The target was an archaeal protein adenylyltransferase: MTTQKEIIRTLRRTLPHLMATYGVKRMGLFGSFAKGTSREDSDVDILVEFKKPVGFEFIELAEYIEELLGRRVDILTSEGIKSIRFKEVASDIERSMIYV

The starting design was a 93-residue minibinder: SLIDYLKGEIKKLKAVARRVTTNENLYALLDKLEDILNDDSLSDSDRKAEKNKLKDEITAFVKEKKKNPSPDQEDITKVVEILKTIAIVMTLN

Folding the sequences together gives this model.
């Protein structure tokens, strides 16, 4: 079973490549894996801040991380969250966030 | 409720999309997200399954748009980012 520690370790090892190739500035784990409530079928929820506004790089990044982790990954961007202005969702993410 | 809030957001996004592009495949993705949000019979598990199907369709759409860019590509990209955000958020918690 994939663990929070294993996910964080893998992402931290890969972060220099993600920054160089995909323009990642910061990333964090949130959701069930960050809260310790994950199940065998849980997706890995990742919030990403890019150095610059990006085109479709979030899709390519998600696919890369899915192959790396062997699990479905949901990438939210800081710009996407801002655009839909969800106070409740933003608070939940902030409370559970583990920075990579 | 979160779902009721997201129903309002998808309506706004569809209106934006129609103002900035004529891409019918994008419209179909937006309609599908709205249908998922409006389907009160979906369990949490079913909604997640529908979200993952939609995510795969979004990925296929993006790959095609990268191969065949158009003058409205930047506007399409912004709509897709919000579309994906709504799709993921509807299955959180």
């Amino acid at each position: 079973m994939t663990t929070q520690k294993e996910i964080i370790r893998t992402l931290r090892r890969t972060l220099p490549h993600l920054m160089a190739t995909y323009g990642v500035k910061r990333m964090g784990l949130f959701g069930s894996f960050a809260k310790g409530t994950s199940r065998e079928d849980s997706d890995v929820d990742i919030l990403v801040e890019f150095k610059k506004p990006v085109g479709f790089e979030f899709i390519e990044l998600a696919e890369y991380i899915e192959e790396l982790l062997g699990r479905r990954v949901d990438i939210l961007t800081s710009e996407g969250i801002k655009s839909i202005r969800f106070k409740e969702v933003a608070s939940d993410i902030e409370r559970s966030m583990i920075y990579v | 409720s979160l779902i009721d809030y997201l129903k309002g957001e998808i309506k706004k996004l569809k209106a934006v999309a129609r103002r900035v592009t004529t891409n019918e495949n994008l419209y179909a993705l937006l309609d599908k997200l709205e249908d998922i949000l409006n389907d009160d019979s979906l369990s949490d598990s079913d909604r997640k399954a529908e979200k993952n199907k939609l995510k795969d369709e979004i990925t296929a759409f993006v790959k095609e748009k990268k191969k065949n860019p158009s003058p409205d590509q930047e506007d399409i990209t912004k709509v897709v980012e919000i579309l994906k955000t709504i799709a993921i958020v509807m299955t959180l918690n």

The site combined a nonpolar surface (target F56, F58, I59, L76, I84 and F86) with a charged patch (target D43, E66, R72 and D74). The binder laid its third and fourth helices across it, while its first helix met the target loop from I84 to F86. All structures and effects on binding were computed rather than measured, each outcome reflecting how a predicted interface was rated. Each candidate was built on and compared with the best design so far, called the reference.

Changing N to H at position 52 and K to Q at position 65 was predicted to make the binder more potent than the starting design. In helix 3, N52 had rested against target R72; H52 kept that contact and also packed against and hydrogen-bonded to target D43. Q65 lay against target F56, as the lysine had. The imidazole's bond to a carboxylate was a plausible source of the gain, but neither mutation was tested alone. Both were carried forward.

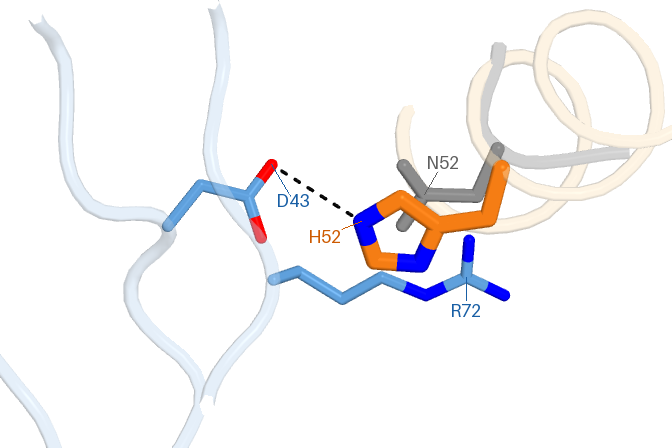
N to H at binder position 52 beside target D43 and R72, with the old side chain gray, the new one orange and target residues blue. Dashes in these pictures mark polar contacts in a single prediction; a bond that most other predictions lack is treated as absent in the text.

Modelling suggested that I to Q at position 82 enhanced recognition of the target. The isoleucine, in helix 4, had only grazed target S83, whereas the glutamine hydrogen-bonded to it, an amide presumably suiting the serine better than a hydrocarbon. Elsewhere, binder L92 reached target I93, although binder K84 lost its bond to the backbone of target I75. This candidate became the reference.

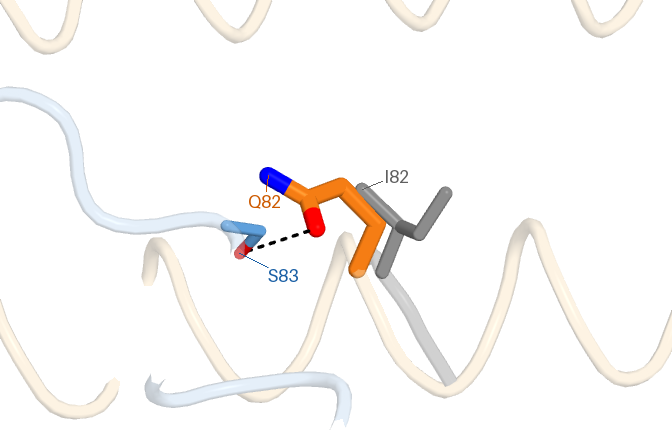
I to Q at binder position 82, with target S83.

With D changed to A at position 35, predicted binding was comparable, and the reference stood. Neither residue made lasting contact with the target from this spot in helix 2, which probably explained why the charge was dispensable.

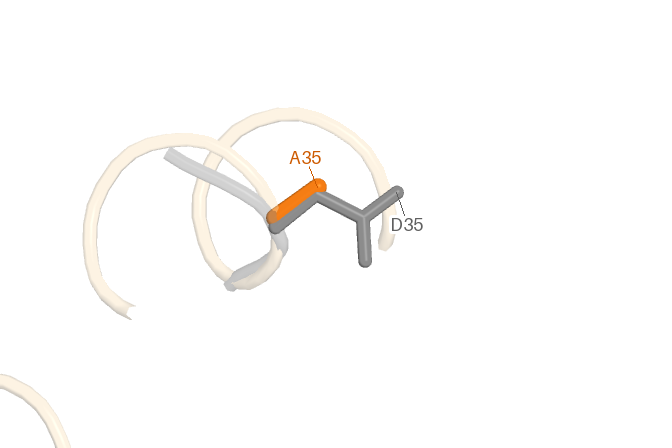
D to A at binder position 35, with no target residue near enough to draw.

Carrying R to A at position 19 and E to P at position 74, the binder formed a modelled interaction that roughly matched that of the reference. These positions, in helices 1 and 4, had no stable target partner before or after. A new hydrogen bond from binder K48 to the backbone of target D41 brought no evident benefit, and neither mutation was kept.

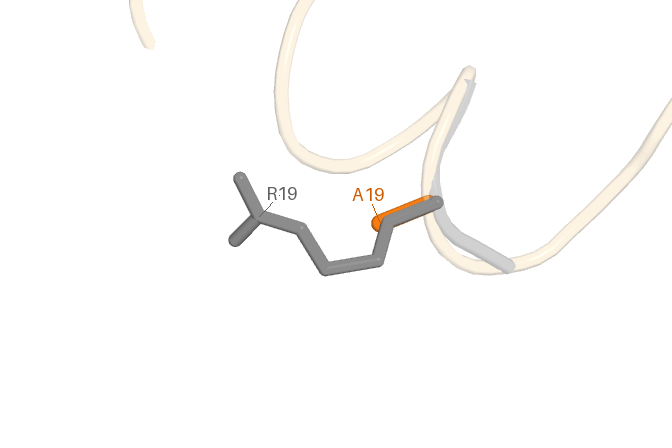
R to A at binder position 19, with no target residue in drawing range.

Judged against the reference, the candidate with K to H at position 48 and V to F at position 62 had a predicted hold neither firmer nor looser. In helix 3, K48 had skimmed target D41 and S42, while H48 hydrogen-bonded to target D43. F62 met target F56 and I59 just as the valine had, but binder T77 and V80 lost touch with F56. Gains and losses may have cancelled, and the pair was set aside.

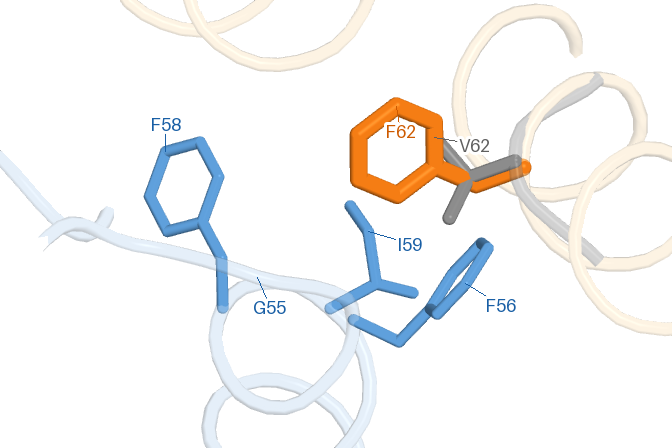
V to F at binder position 62, with target G55, F56, F58 and I59.

Applied to the reference, Y to W at position 5 was computed to be neutral for binding and was not adopted. The tyrosine in helix 1 had lain against target R85 and F86 and hydrogen-bonded to the R85 backbone. Tryptophan gave up that bond but extended the packing to target I84, apparently an even exchange.

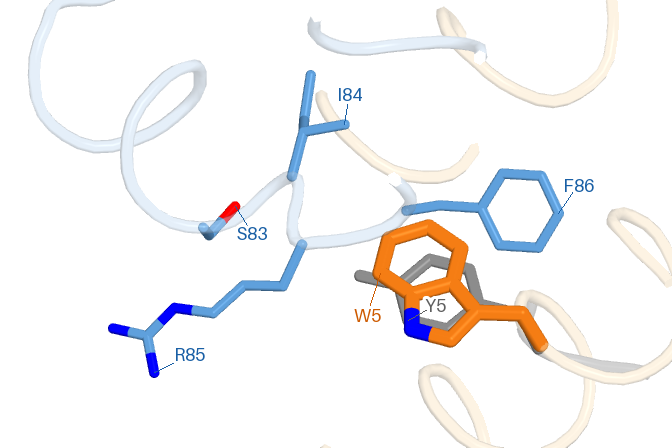
Y to W at binder position 5, with target S83, I84, R85 and F86.

Changing I to W at position 76 and K to I at position 84 left the binder's expected potency about equal to that of the reference. In helix 4, W76 settled against target F56, which the isoleucine had scarcely reached, while binder Q65 lost that contact. Binder I84 kept the lysine's contact with target F58 but not with I59. Packing seemed to have been redistributed rather than improved, and the reference remained.

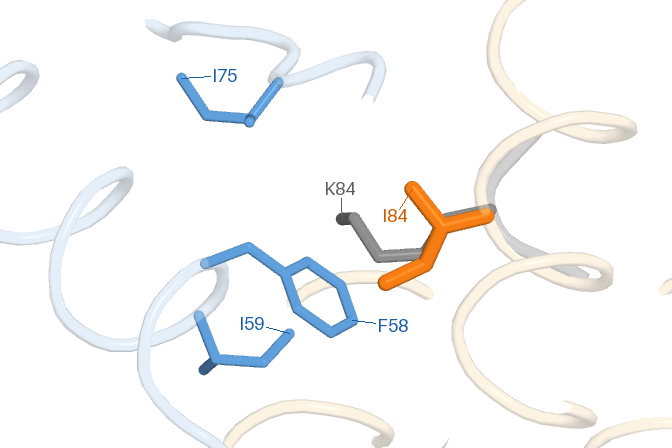
K to I at binder position 84, with target F58, I59 and I75.

The model indicated that I to N at position 88 hindered recognition. Like the isoleucine, the asparagine sat against target D74 and L76, and it added a hydrogen bond to the backbone of target I75. Binder K55, however, lost its salt bridge to target E66, even as binder K48 gained one to target D41. The new bonds may not have repaid the cost of stripping water from an amide beside a leucine. The isoleucine stayed.

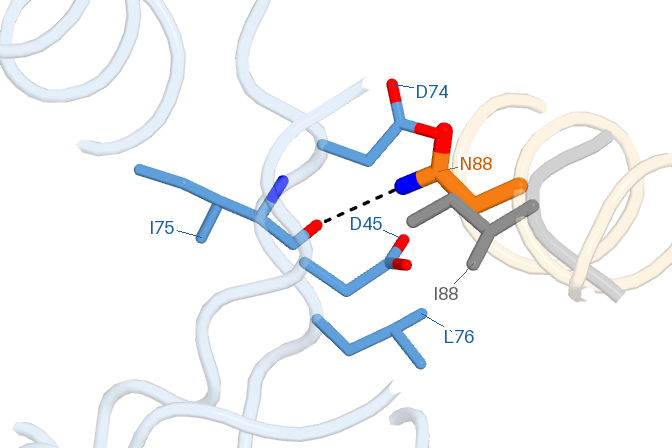
I to N at binder position 88, with target D45, D74, I75 and L76.

When K was changed to R at position 48 and E to P at position 81, binding was predicted to be poorer. R48 formed a salt bridge with target D41, which the lysine had only brushed. E81 had packed against target F58 and T77 and hydrogen-bonded to the latter; proline retained only F58, and the bond from binder Q82 to target S83 also vanished. Lacking a backbone NH, proline may have disturbed helix 4, though its effect was not isolated. Both mutations were dropped.

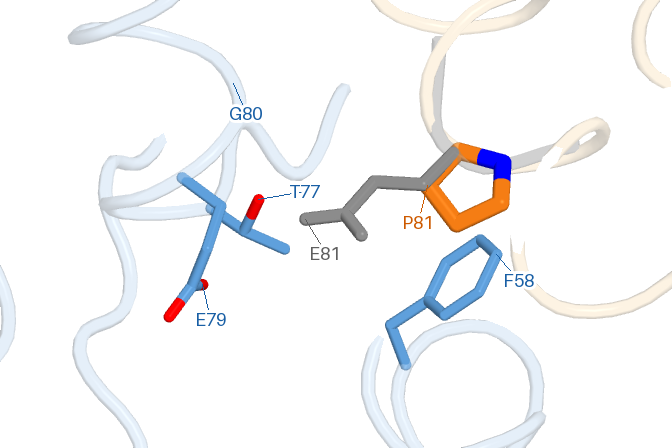
E to P at binder position 81, with target F58, T77, E79 and G80.

Bearing L to I at position 2, the binder made an interaction computed to be on a par with that of the reference. Both isomers touched target F86 and V89, suggesting that this nonpolar contact tolerated a shift in branching. A salt bridge also appeared between binder K48 and target D41, but the leucine was retained.

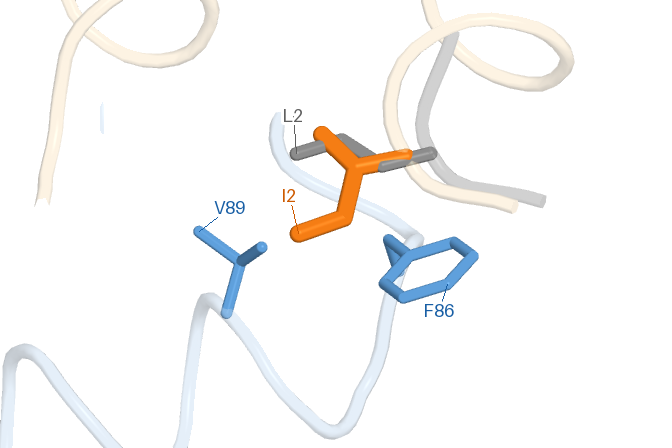
L to I at binder position 2, with target F86 and V89.

Compared with the reference, the candidate with T to W at position 59 and E to Y at position 81 had much the same modelled grip. The threonine had hardly engaged the target, whereas W59 spread over target F58, I59 and E63. Y81 preserved the glutamate's packing but hydrogen-bonded to the backbone of target G55 instead of to T77. The contacts did not explain why the broader packing brought no gain, and neither mutation was taken up.

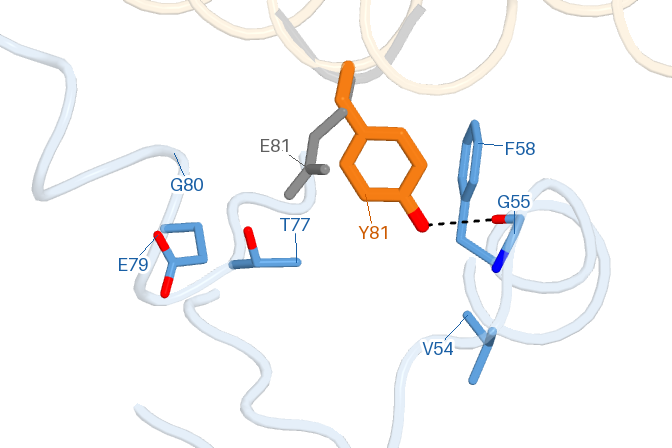
E to Y at binder position 81, with nearby target residues including G55, F58 and T77.

Introduced into the reference, Y to T at position 5 disfavored predicted binding and was discarded. Threonine still touched target F86 but lost the tyrosine's packing and backbone bond with target R85. Binder L2, Q82 and L92 also parted from target V89, S83 and I93, respectively. Since tryptophan had been tolerated without the backbone bond, a large aromatic surface seemed to matter more here than a hydroxyl.

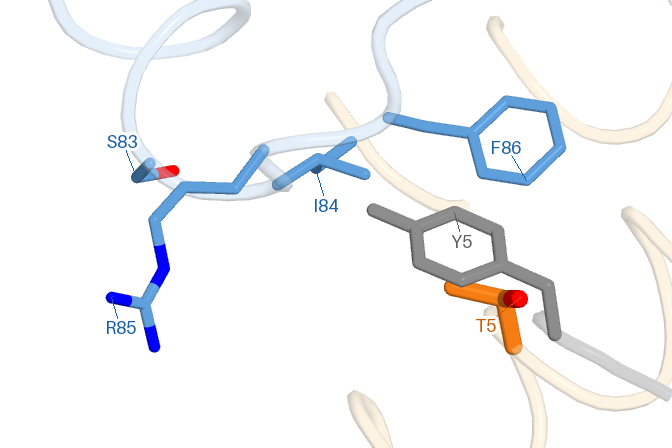
Y to T at binder position 5, with target S83, I84, R85 and F86.

Changing S to T at position 1 and Q to Y at position 73 was expected to render the binder less potent. Residue 1 remained at the fringe of target F86, and Y73 met target F56 as the glutamine had. The losses lay elsewhere, with binder Q65, K84 and I88 separating from target F56, I59 and L76, respectively. The binder may have shifted in its seat, but neither mutation could be singled out, and neither was kept.

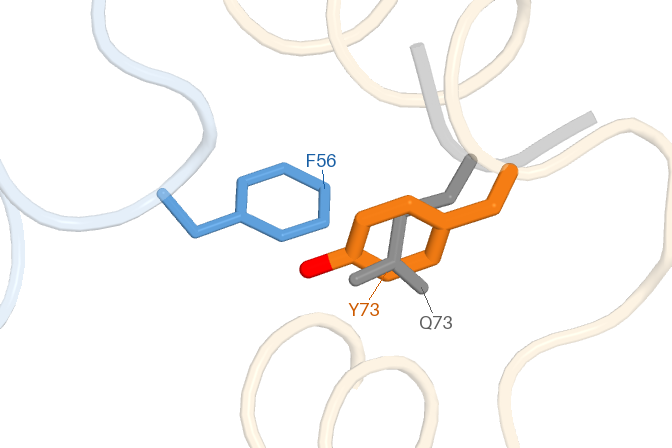
Q to Y at binder position 73, with target F56.

The calculations suggested that T to V at position 85 together with V to M at position 89 impaired recognition. In helix 4, V85 kept the threonine's contacts with target G80 and I84 but lost L76, while M89 touched target I84 and V89 as its predecessor had. Binder E81 no longer packed against target F58 and T77. The pair may have fitted this surface less closely despite being more hydrophobic, and the reference stood.

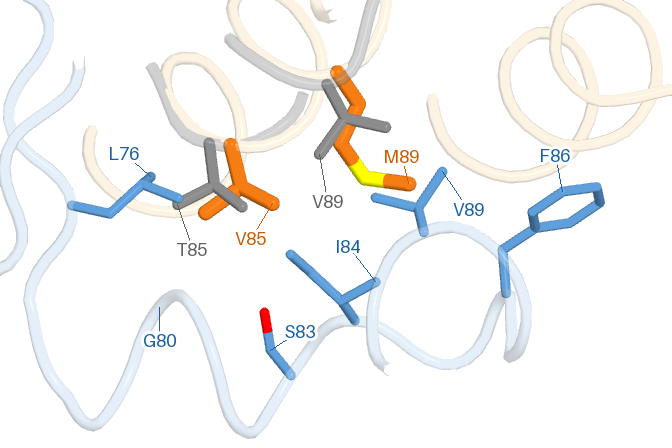
T to V at binder position 85 and V to M at position 89, with target residues including L76, G80, I84 and V89.

With V changed to T at position 62, computed binding was comparable. The similarly shaped threonine preserved the valine's contacts with target F56 and I59, although binder K66 slipped off F56. Taken with the earlier phenylalanine, this suggested some latitude in size and polarity. The valine was kept.

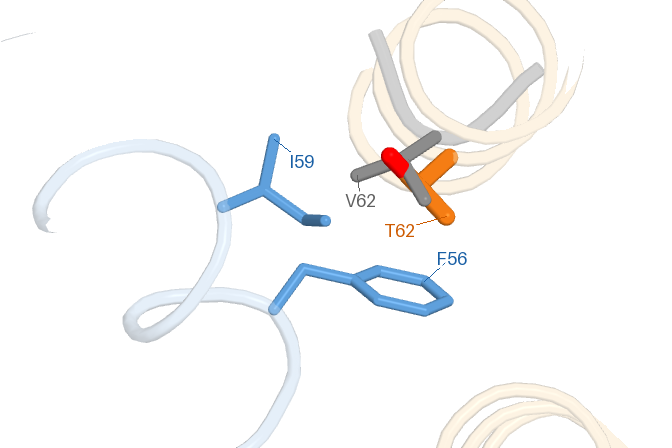
V to T at binder position 62, with target F56 and I59.

Carrying I to S at position 58 and K to L at position 63, the binder formed an interaction predicted to be about as strong as that of the reference. In helix 3, the serine gave up a glancing contact with target I59, and the leucine gave up a salt bridge with target E63. That ion pair perhaps contributed little, as is common where water competes for the charges. Neither mutation was adopted.

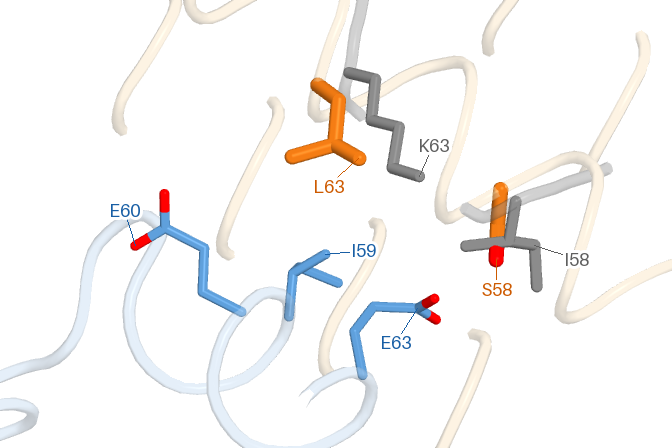
K to L at binder position 63 and I to S at position 58, with target I59, E60 and E63.

The best design overall carried H52, Q65 and Q82. It was predicted to bind better than the starting design, with a confidently modelled interface.

Its sequence was: SLIDYLKGEIKKLKAVARRVTTNENLYALLDKLEDILNDDSLSDSDRKAEKHKLKDEITAFVKEQKKNPSPDQEDITKVVEQLKTIAIVMTLN

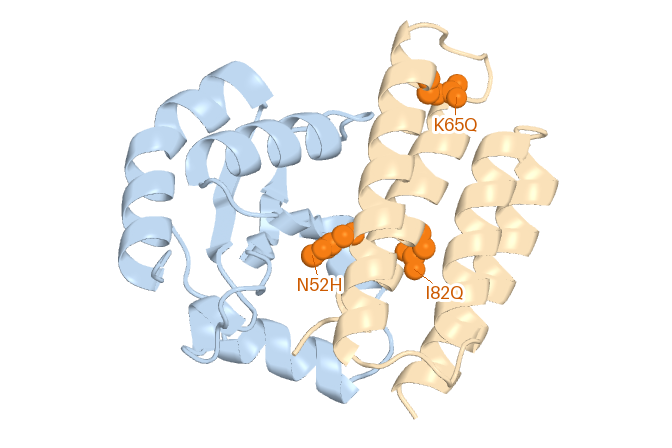
The final complex, with the target pale blue, the binder pale orange and side chains that differ from the start shown as orange spheres.

The predictions favored a large aromatic residue at binder position 5 against target R85 and F86, a nonpolar side chain at 88 against target L76, and a hydrogen-bonding one at 82 facing target S83. They also favored H52, beside target D43 and R72, in combination with Q65. Binder K51, K55 and D56 supplied salt bridges to the charged patch, though they were never varied, while V62, T77 and V80 helped cover target F56.

Positions 2 and 62 tolerated the substitutions tried, and neither added bulk around target F56 and I59 nor changes away from the interface offered a predicted gain. The predictions argued against a small residue at 5 or a polar amide at 88. On the less certain evidence of paired mutations, they also discouraged proline at 81, tyrosine at 73, and valine at 85 combined with methionine at 89.